# Shaping a nanobody against a glycosyltransferase-like domain

The target is a glycosyltransferase 2-like domain-containing protein from Hoylesella oralis, possibly just one domain of it. The site spans several strands, their neighbouring loops and adjacent helices, mixing hydrophobic and charged side chains.

Target sequence: MENELGTKVSVIIPVYNSEDTIGQCIESVATQTFGDIEIIVVDDGSNDRSSAVCDKMSEGDKRIIVVHQPNLGRSKARENGVKMARGEWITFVDSDDTLPPIYVRISKLIARIGR

Starting nanobody: QVQLQESGGGLVQPGGSLRLSCAASGSISRILITGWYRQTPGNQRELVATITENGIPYYADSLKGRFTISRENAENTVYLQMNSLKPEDTAIYYCKYVMAGRGLNHDRYWGQGTQVTVSS

A model of the two together, with the target as the first chain:
């Protein structure tokens, strides 16, 4: 299955205490050359400024949604992000990564949610 | 469009309880997240509680155990049960709805706010 133009992609970013990196991470996703995306940021009960940074960024871009949950771990955060996803394809991004601009456009690691 | 109607605020003594409600009406699409925020003069609006469409609740750490968020899907209404109220809970409380928008957009709606006053 190839990722083509017009395919809707949900980008899921689990976040826990990443106040120094999460802003750059989300910005790198928001500025991808492939723009038909939603950005699901799952705040896994952060107790630093991560939660506030995520919420503020969502105010500036309608494609960003922030899901807050108790600290249940990365796997659970990813699972809860998947449950919220509305794209045909899903990719996961770590909160300390910064993506190159064409990452989503050329990605072939996007898994389909069971339909 | 979407209209939000908040109610349940008011004046209460310390240790008392209030139940806030926020009903959404109009052109309601899929409701993804609902929640409550509060604001005191001179400060930024802060998160109080949220609940997802799948029923996952979240509470700010300082409020854990005293507040309960719930929602009634049939009426598109979210509630905040506030128990053991303290003077520091005095604020304007705002509800927020996040709904599925066009394409993969998320549409955000804010209530106009309801005052909660806990007198010392």
């Amino acid at each position: 299955m190839e990722n083509e133009l017009g395919t809707k992609v949900s980008v899921i970013i689990p976040v826990y205490n990443s106040e120094d990196t999460i802003g750059q991470c989300i910005e790198s996703v928001a500025t991808q050359t492939f723009g038909d995306i939603e950005i699901i940021v799952v705040d896994d009960g952060s107790n630093d400024r991560s939660s506030a940074v995520c919420d503020k960024m969502s105010e500036g871009d309608k494609r960003i949604i922030v899901v807050h949950q108790p600290n249940l771990g990365r796997s659970k955060a990813r699972e809860n992000g998947v449950k919220m996803a509305r794209g045909e394809w899903i990719t996961f991004v770590d909160s300390d990564d910064t993506l190159p601009p064409i990452y989503v456009r050329i990605s072939k690691l996007i898994a389909r949610i069971g339909r | 469009q979407v209209q939000l109607q908040e109610s349940g605020g008011g004046l209460v003594q310390p240790g008392g309880s209030l139940r806030l409600s926020c009903a959404a009406s109009g052109s309601i699409s899929r409701i993804l997240i609902t929640g409550w925020y509060r604001q005191t003069p001179g400060n930024q609006r802060e998160l109080v509680a949220t609940i997802t469409e799948n029923g996952i609740p979240y509470y700010a750490d300082s409020l854990k155990g005293r507040f309960t968020i719930s929602r009634e899907n049939a009426e598109n209404t979210v509630y905040l049960q506030m128990n053991s109220l303290k003077p520091e809970d005095t604020a304007i409380y705002y509800c927020k709805y996040v709904m599925a928008g066009r394409g993969l957009n998320h549409d955000r709606y804010w209530g106009q706010g309801t005052q909660v006053t806990v007198s010392s």

Every structure and effect described here is computed, and none rests on a binding measurement. Numbering runs sequentially along each chain, without an antibody scheme. Mutations are always in the binder, and each step is made on the running best and compared with it.

## CDR3 and the surface around target Arg86

What happens when the starting design takes Leu32Trp, Thr50Ala, Asn54Thr and Asn105Arg? Predicted binding is greatly reduced, and no reliable complex emerges. Leu32 in CDR1 lay against target Ile65, while Asn105 in CDR3 met target Lys62 and Arg86; the other two positions only grazed the surface. Tryptophan may be too bulky here, but the cause cannot be singled out. The starting design stays.

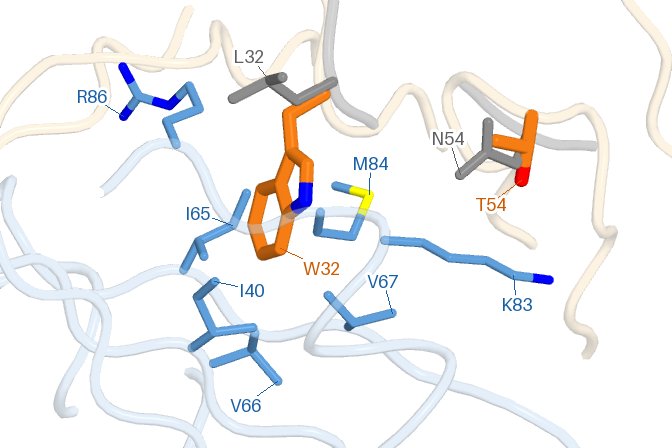
Leu32Trp and Asn54Thr, laid onto the earlier pose near target Ile65, Lys83 and Met84, with old side chains gray, new ones orange and target residues blue. Dashes in these pictures mark polar contacts in a single prediction; the text follows the consensus of the predictions, so the two can differ.

What about Ile33Val with His106Trp? The pair is predicted to be strongly beneficial and becomes the running best. Like histidine, Trp106 hydrogen-bonds to target Glu38, pairs backbones with Lys62 and covers Ile65, but it now rests against Arg86 instead of hydrogen-bonding to it. In CDR1, Val33 gives up contact with target Ile65 and Val67. The broad indole, offering both nonpolar surface and a hydrogen-bond donor, is the likelier contributor, though neither mutation is tested alone.

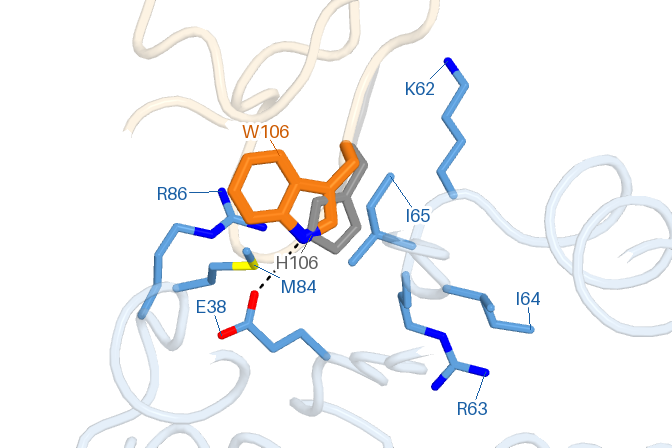
His106Trp among target Glu38, Lys62, Ile65 and Arg86.

How do Ile28Val, Pro57Ile, Ala100Pro and Asn105Tyr fare? Predicted binding is improved, and all four are carried forward. Tyr105 keeps the backbone hydrogen bond to target Arg86 and extends its packing from Lys62 to Arg63, while the other mutated positions have little or no contact. Framework Tyr37 gains a hydrogen bond to target Asp55, although binder Asp107 loses its salt bridge to Lys62. The credit belongs to the set.

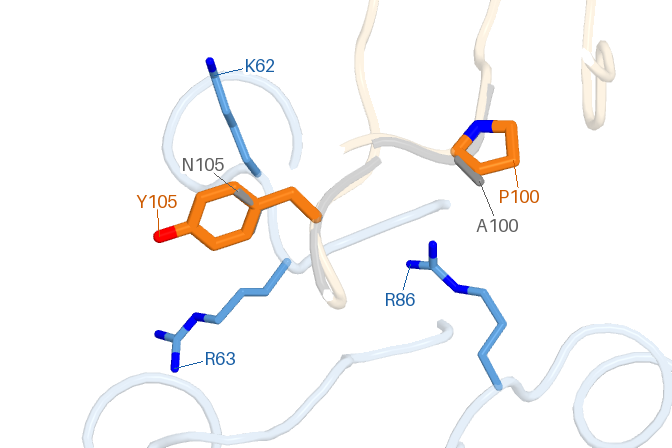
Asn105Tyr and Ala100Pro beside target Lys62, Arg63 and Arg86.

What if two CDR3 glycines acquire side chains, through Gly101Asn and Gly103Lys? This is predicted to impair binding and is dropped. Asn101 gains a backbone hydrogen bond to target Arg86, but position 103 loses its own, and binder Trp106 loses its bond to Glu38. The loop may need glycine's flexibility to turn here.

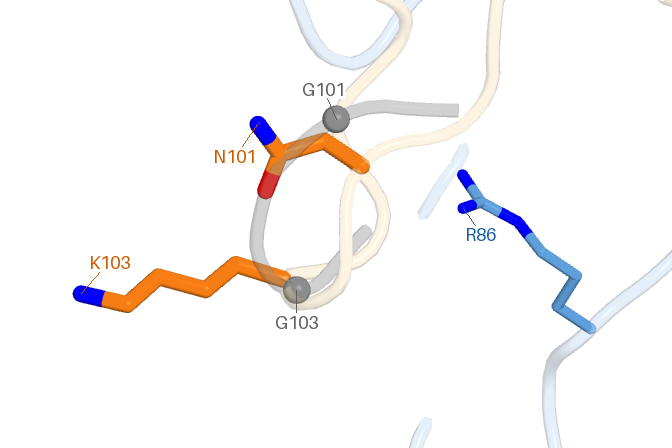
Gly101Asn and Gly103Lys near target Arg86.

## CDR2 along target His68 and Gln69

Where do Thr50Gln, Tyr58Trp, Leu104Ile and Tyr105Arg lead? They are predicted to be neutral, so the running best stands. In CDR2, Gln50 gains a hydrogen bond to the backbone of target His68, and Trp58 covers His68 and Gln69 as tyrosine did. In CDR3, Ile104 trades target Arg86 for Asp36 and Arg63, while Arg105 lets go of Arg63. The binder's hydrogen bonds to Asp55 and Glu38 also disappear, so gains and losses may cancel.

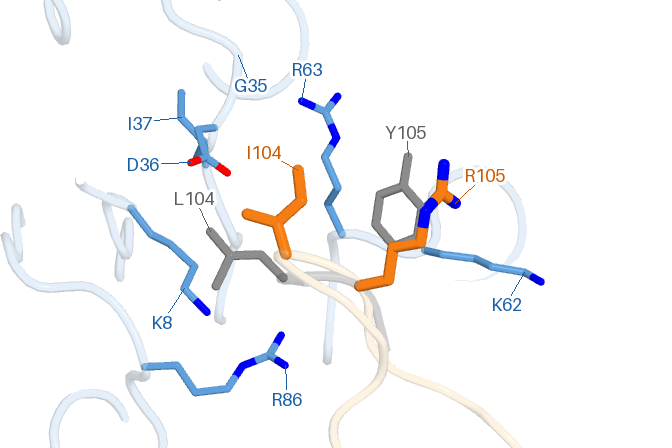
Leu104Ile and Tyr105Arg near target Lys8, Asp36, Lys62, Arg63 and Arg86.

Do Ile56Leu and Tyr105Asn make a difference? Predicted binding is essentially unchanged, and neither is kept. Leucine fits against target Gln69 and Asn80 just as isoleucine does. Asn105 loses target Arg63 but retains the backbone bond to Arg86, suggesting that the main chain matters more here than the ring.

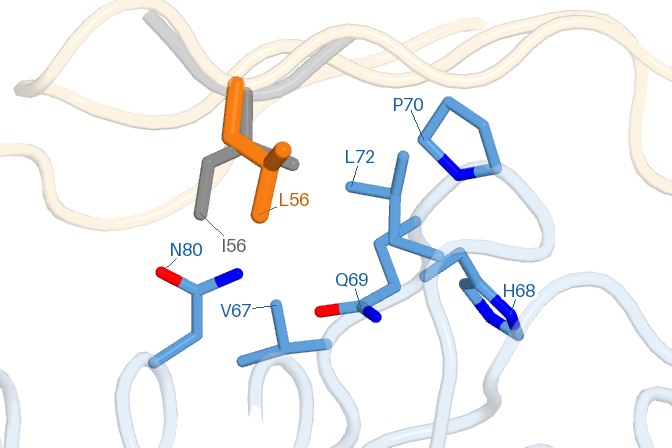
Ile56Leu beside target Gln69, Pro70 and Asn80.

And Ile56His with Trp106Gln? The variant is predicted to bind far more weakly, has no dependable placement and is discarded. Ile56 had leaned on target Gln69 and Asn80, and Trp106 on Arg63, Ile65 and Arg86. Glutamine can donate a hydrogen bond but lacks a flat ring, a plausible loss that cannot be separated from the more polar residue at 56.

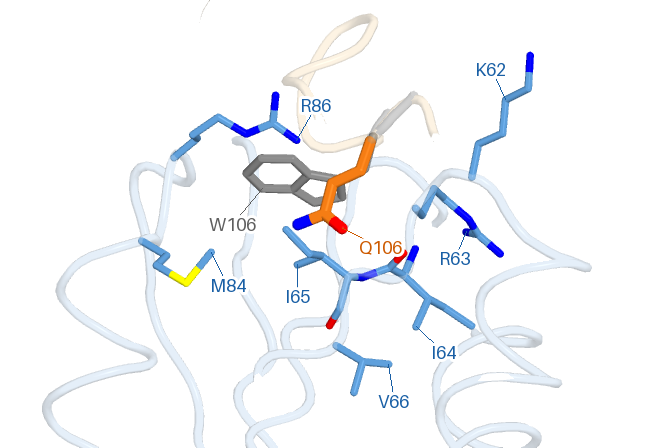
Trp106Gln, laid onto the earlier pose near target Lys62, Ile65 and Arg86.

What follows from Thr52Tyr and Lys96Arg? Together they are predicted to be harmful and are set aside. Where threonine only brushed target Val67, Tyr52 lies against Val67 and Met84 and hydrogen-bonds to the His68 backbone. Yet Arg96, at the base of CDR3, loses lysine's salt bridge to target Glu59, and binder Tyr37 leaves Asp55. Keeping a charge evidently need not keep its partner.

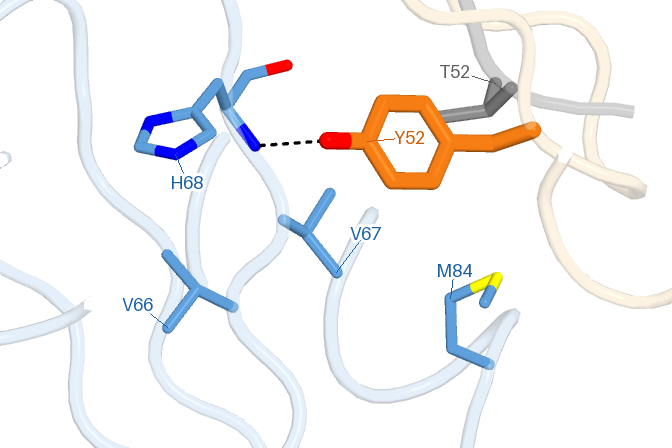
Thr52Tyr beside target Val67, His68 and Met84.

How does the complex respond to Ile56Thr, Lys96Arg, Val98Ile and Leu104Phe? Predicted binding is sharply reduced, leaving no trustworthy model, and the running best holds. All four original residues touched the target: Ile56 at Gln69 and Asn80, Lys96 at Glu59, Val98 at Ile65, and Leu104 among Lys8, Ile37, Glu38 and Arg86. Crowding at 98 or 104 is one possible explanation.

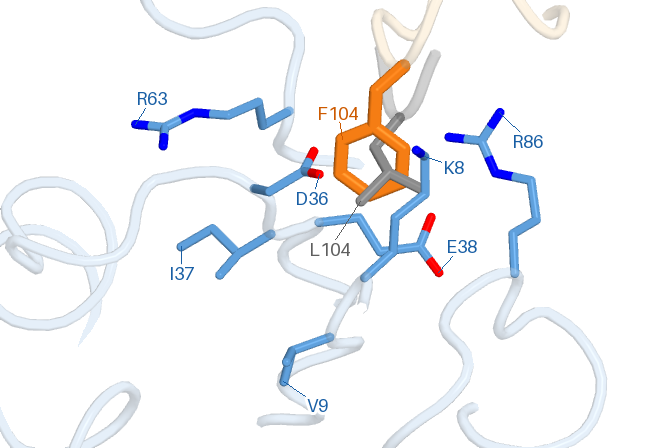
Leu104Phe, laid onto the earlier pose among target Lys8, Ile37, Glu38 and Arg86.

## From CDR2 to the helix bearing target Glu59

What do Ile56Tyr, Tyr58Ser, Tyr105Ile and Arg108Trp bring? They are predicted to be highly deleterious and are not kept. Tyr56 reaches further, to target Pro70 and Leu72, while binder Ser58 and Ile105 keep most of the earlier contacts. Trp108 lies along the helix but forfeits arginine's salt bridge to target Glu59 and hydrogen bond to the target Ser58 backbone. Binder Leu104 and Trp106 lose hydrogen bonds too. Added packing apparently cannot replace these polar links.

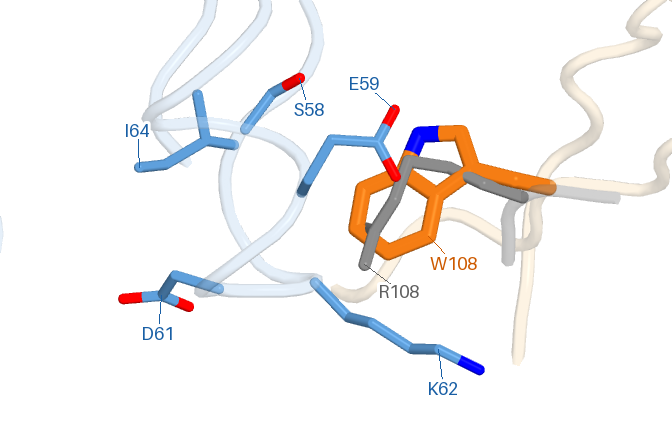
Arg108Trp near target Ser58, Glu59 and Lys62.

What is the effect of Leu32Phe with Ile56Val? The pair is predicted to be harmless but brings no gain, so it is left behind. Position 32, by now resting on target Met84, also reaches Arg86 as phenylalanine, while the shorter Val56 keeps Gln69 and loses Asn80. Binder Arg108 loses its salt bridge to Glu59, so that link alone seems dispensable.

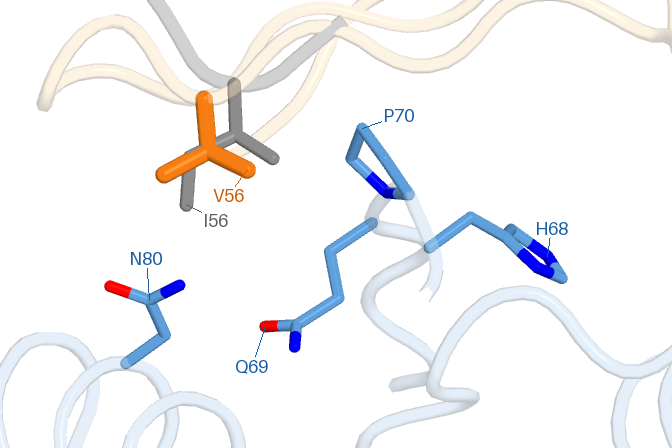
Ile56Val near target Gln69 and Asn80.

What, then, of Ile57Asn and Arg108Ser? The design is predicted to bind more weakly and is dropped. Position 57 only skims target Pro70 either way, but Ser108 no longer reaches the helix. Binder Lys96 and Trp110 also lose target Glu59, and a regained salt bridge from binder Asp107 to Lys62 does not appear to compensate. The contacts around Glu59 may matter as a group.

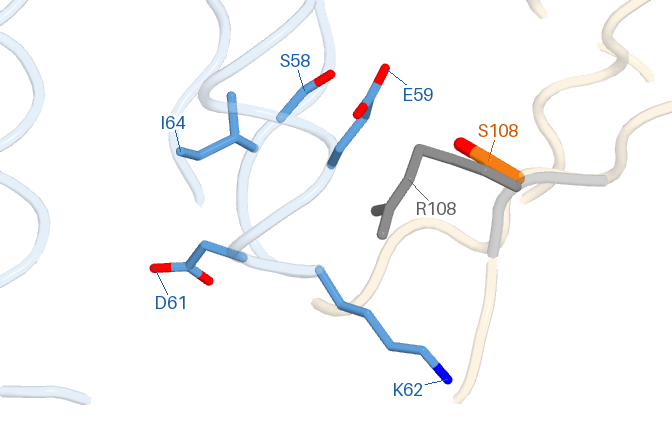
Arg108Ser near target Ser58 and Glu59.

## The loops facing target Met84 and Arg86

What comes of Thr52Asn, Gly101Leu, Tyr105Phe and Trp106Thr? They are predicted to impair binding severely, with no convincing bound arrangement, and are discarded. Thr52 and Gly101 had only fleeting contact, and phenylalanine preserves the ring at 105. Threonine, however, is too small to span target Glu38, Ile65 and Arg86 as tryptophan did, making it the leading suspect.

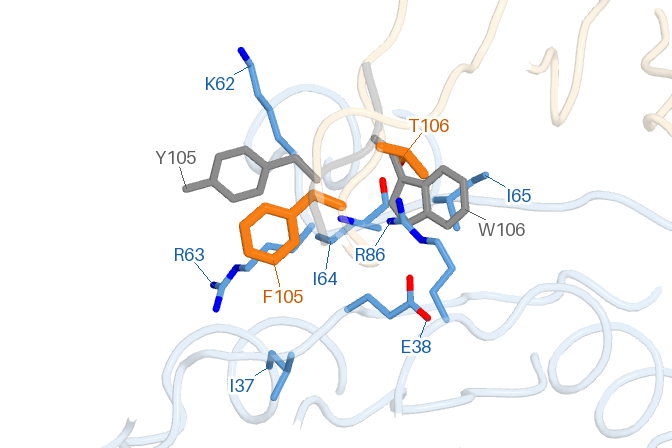
Trp106Thr and Tyr105Phe, laid onto the earlier pose near target Glu38, Lys62, Ile65 and Arg86.

How about Leu32Met with Glu53Asp? This step is predicted to be helpful and gives a new running best. Met32 sits against target Met84, as leucine did, and position 53 in CDR2 has no lasting contact in either form. Flexible methionine might fit more comfortably, but the contacts do not explain the gain.

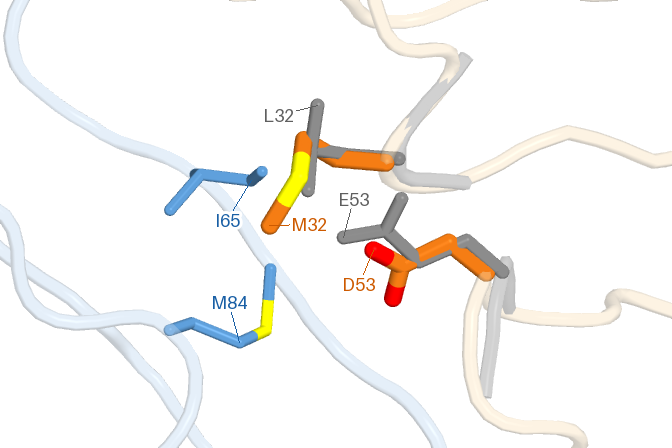
Leu32Met and Glu53Asp, with target Ile65 and Met84.

What do Lys96His and Gly103Leu do? Predicted binding is reduced, and neither is retained. The shorter, mostly uncharged His96 loses the salt bridge to target Glu59, and binder Arg108 and Trp110 lose their bonds to it as well. Leu103 exchanges the backbone hydrogen bond to target Arg86 for glancing contact with Lys8 and Arg86. Either loss could contribute.

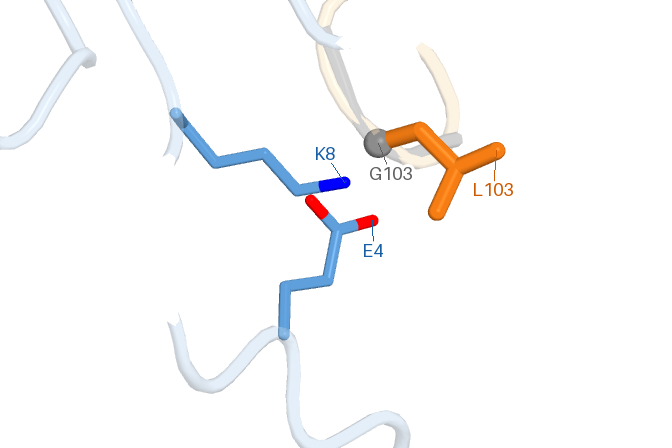
Gly103Leu near target Glu4 and Lys8.

What happens with Tyr58Val and Tyr105Leu? They are predicted to be very harmful, so the running best remains. The nanobody shifts: Val58 abandons target His68 and Gln69, and Leu105 leaves Lys62 and Arg86 for a patch around Trp89 and Thr91. Since position 105 accepted other residues in neutral steps, losing the ring at 58 is the more plausible cause.

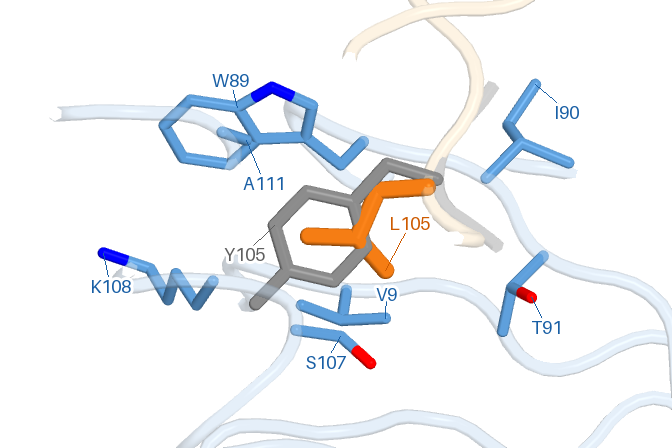
Tyr105Leu near target Trp89, Thr91 and Lys108, with the old binder laid onto the new pose.

## What the target wants from a binder

The best design overall carries Ile28Val, Leu32Met, Ile33Val, Glu53Asp, Pro57Ile, Ala100Pro, Asn105Tyr and His106Trp. It is predicted to bind far more tightly than the start, with a confidently modelled interface.

Its sequence: QVQLQESGGGLVQPGGSLRLSCAASGSVSRIMVTGWYRQTPGNQRELVATITDNGIIYYADSLKGRFTISRENAENTVYLQMNSLKPEDTAIYYCKYVMPGRGLYWDRYWGQGTQVTVSS

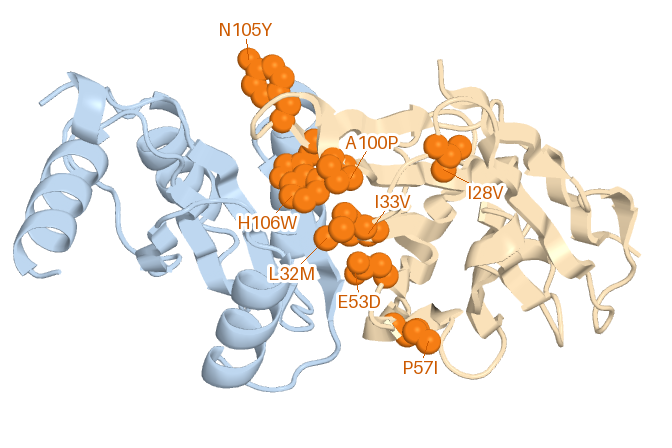
The whole final complex, with the target pale blue, the binder pale orange and side chains that differ from the start as orange spheres.

The predictions favor an interface centred on CDR3. Tryptophan at 106 covers target Ile65 and Arg86 while hydrogen-bonding to Glu38. Gly103, Leu104 and Tyr105 offer their backbones to target Arg86, with an aliphatic side chain suiting 104 and more freedom at 105. Binder Lys96, Arg108 and Trp110 gather around target Glu59, and Tyr37 meets Asp55.

Around this core, they favor an aromatic at binder position 58 against target His68 and Gln69, a medium aliphatic residue at 56, methionine at 32 against Met84, and valines at 33 and 98 against Ile65.

They disfavor smaller polar residues at 106, loss of the ring at 58, and replacement of Gly103, Lys96 or Arg108. Because mutations always came in groups, each of these preferences remains an inference.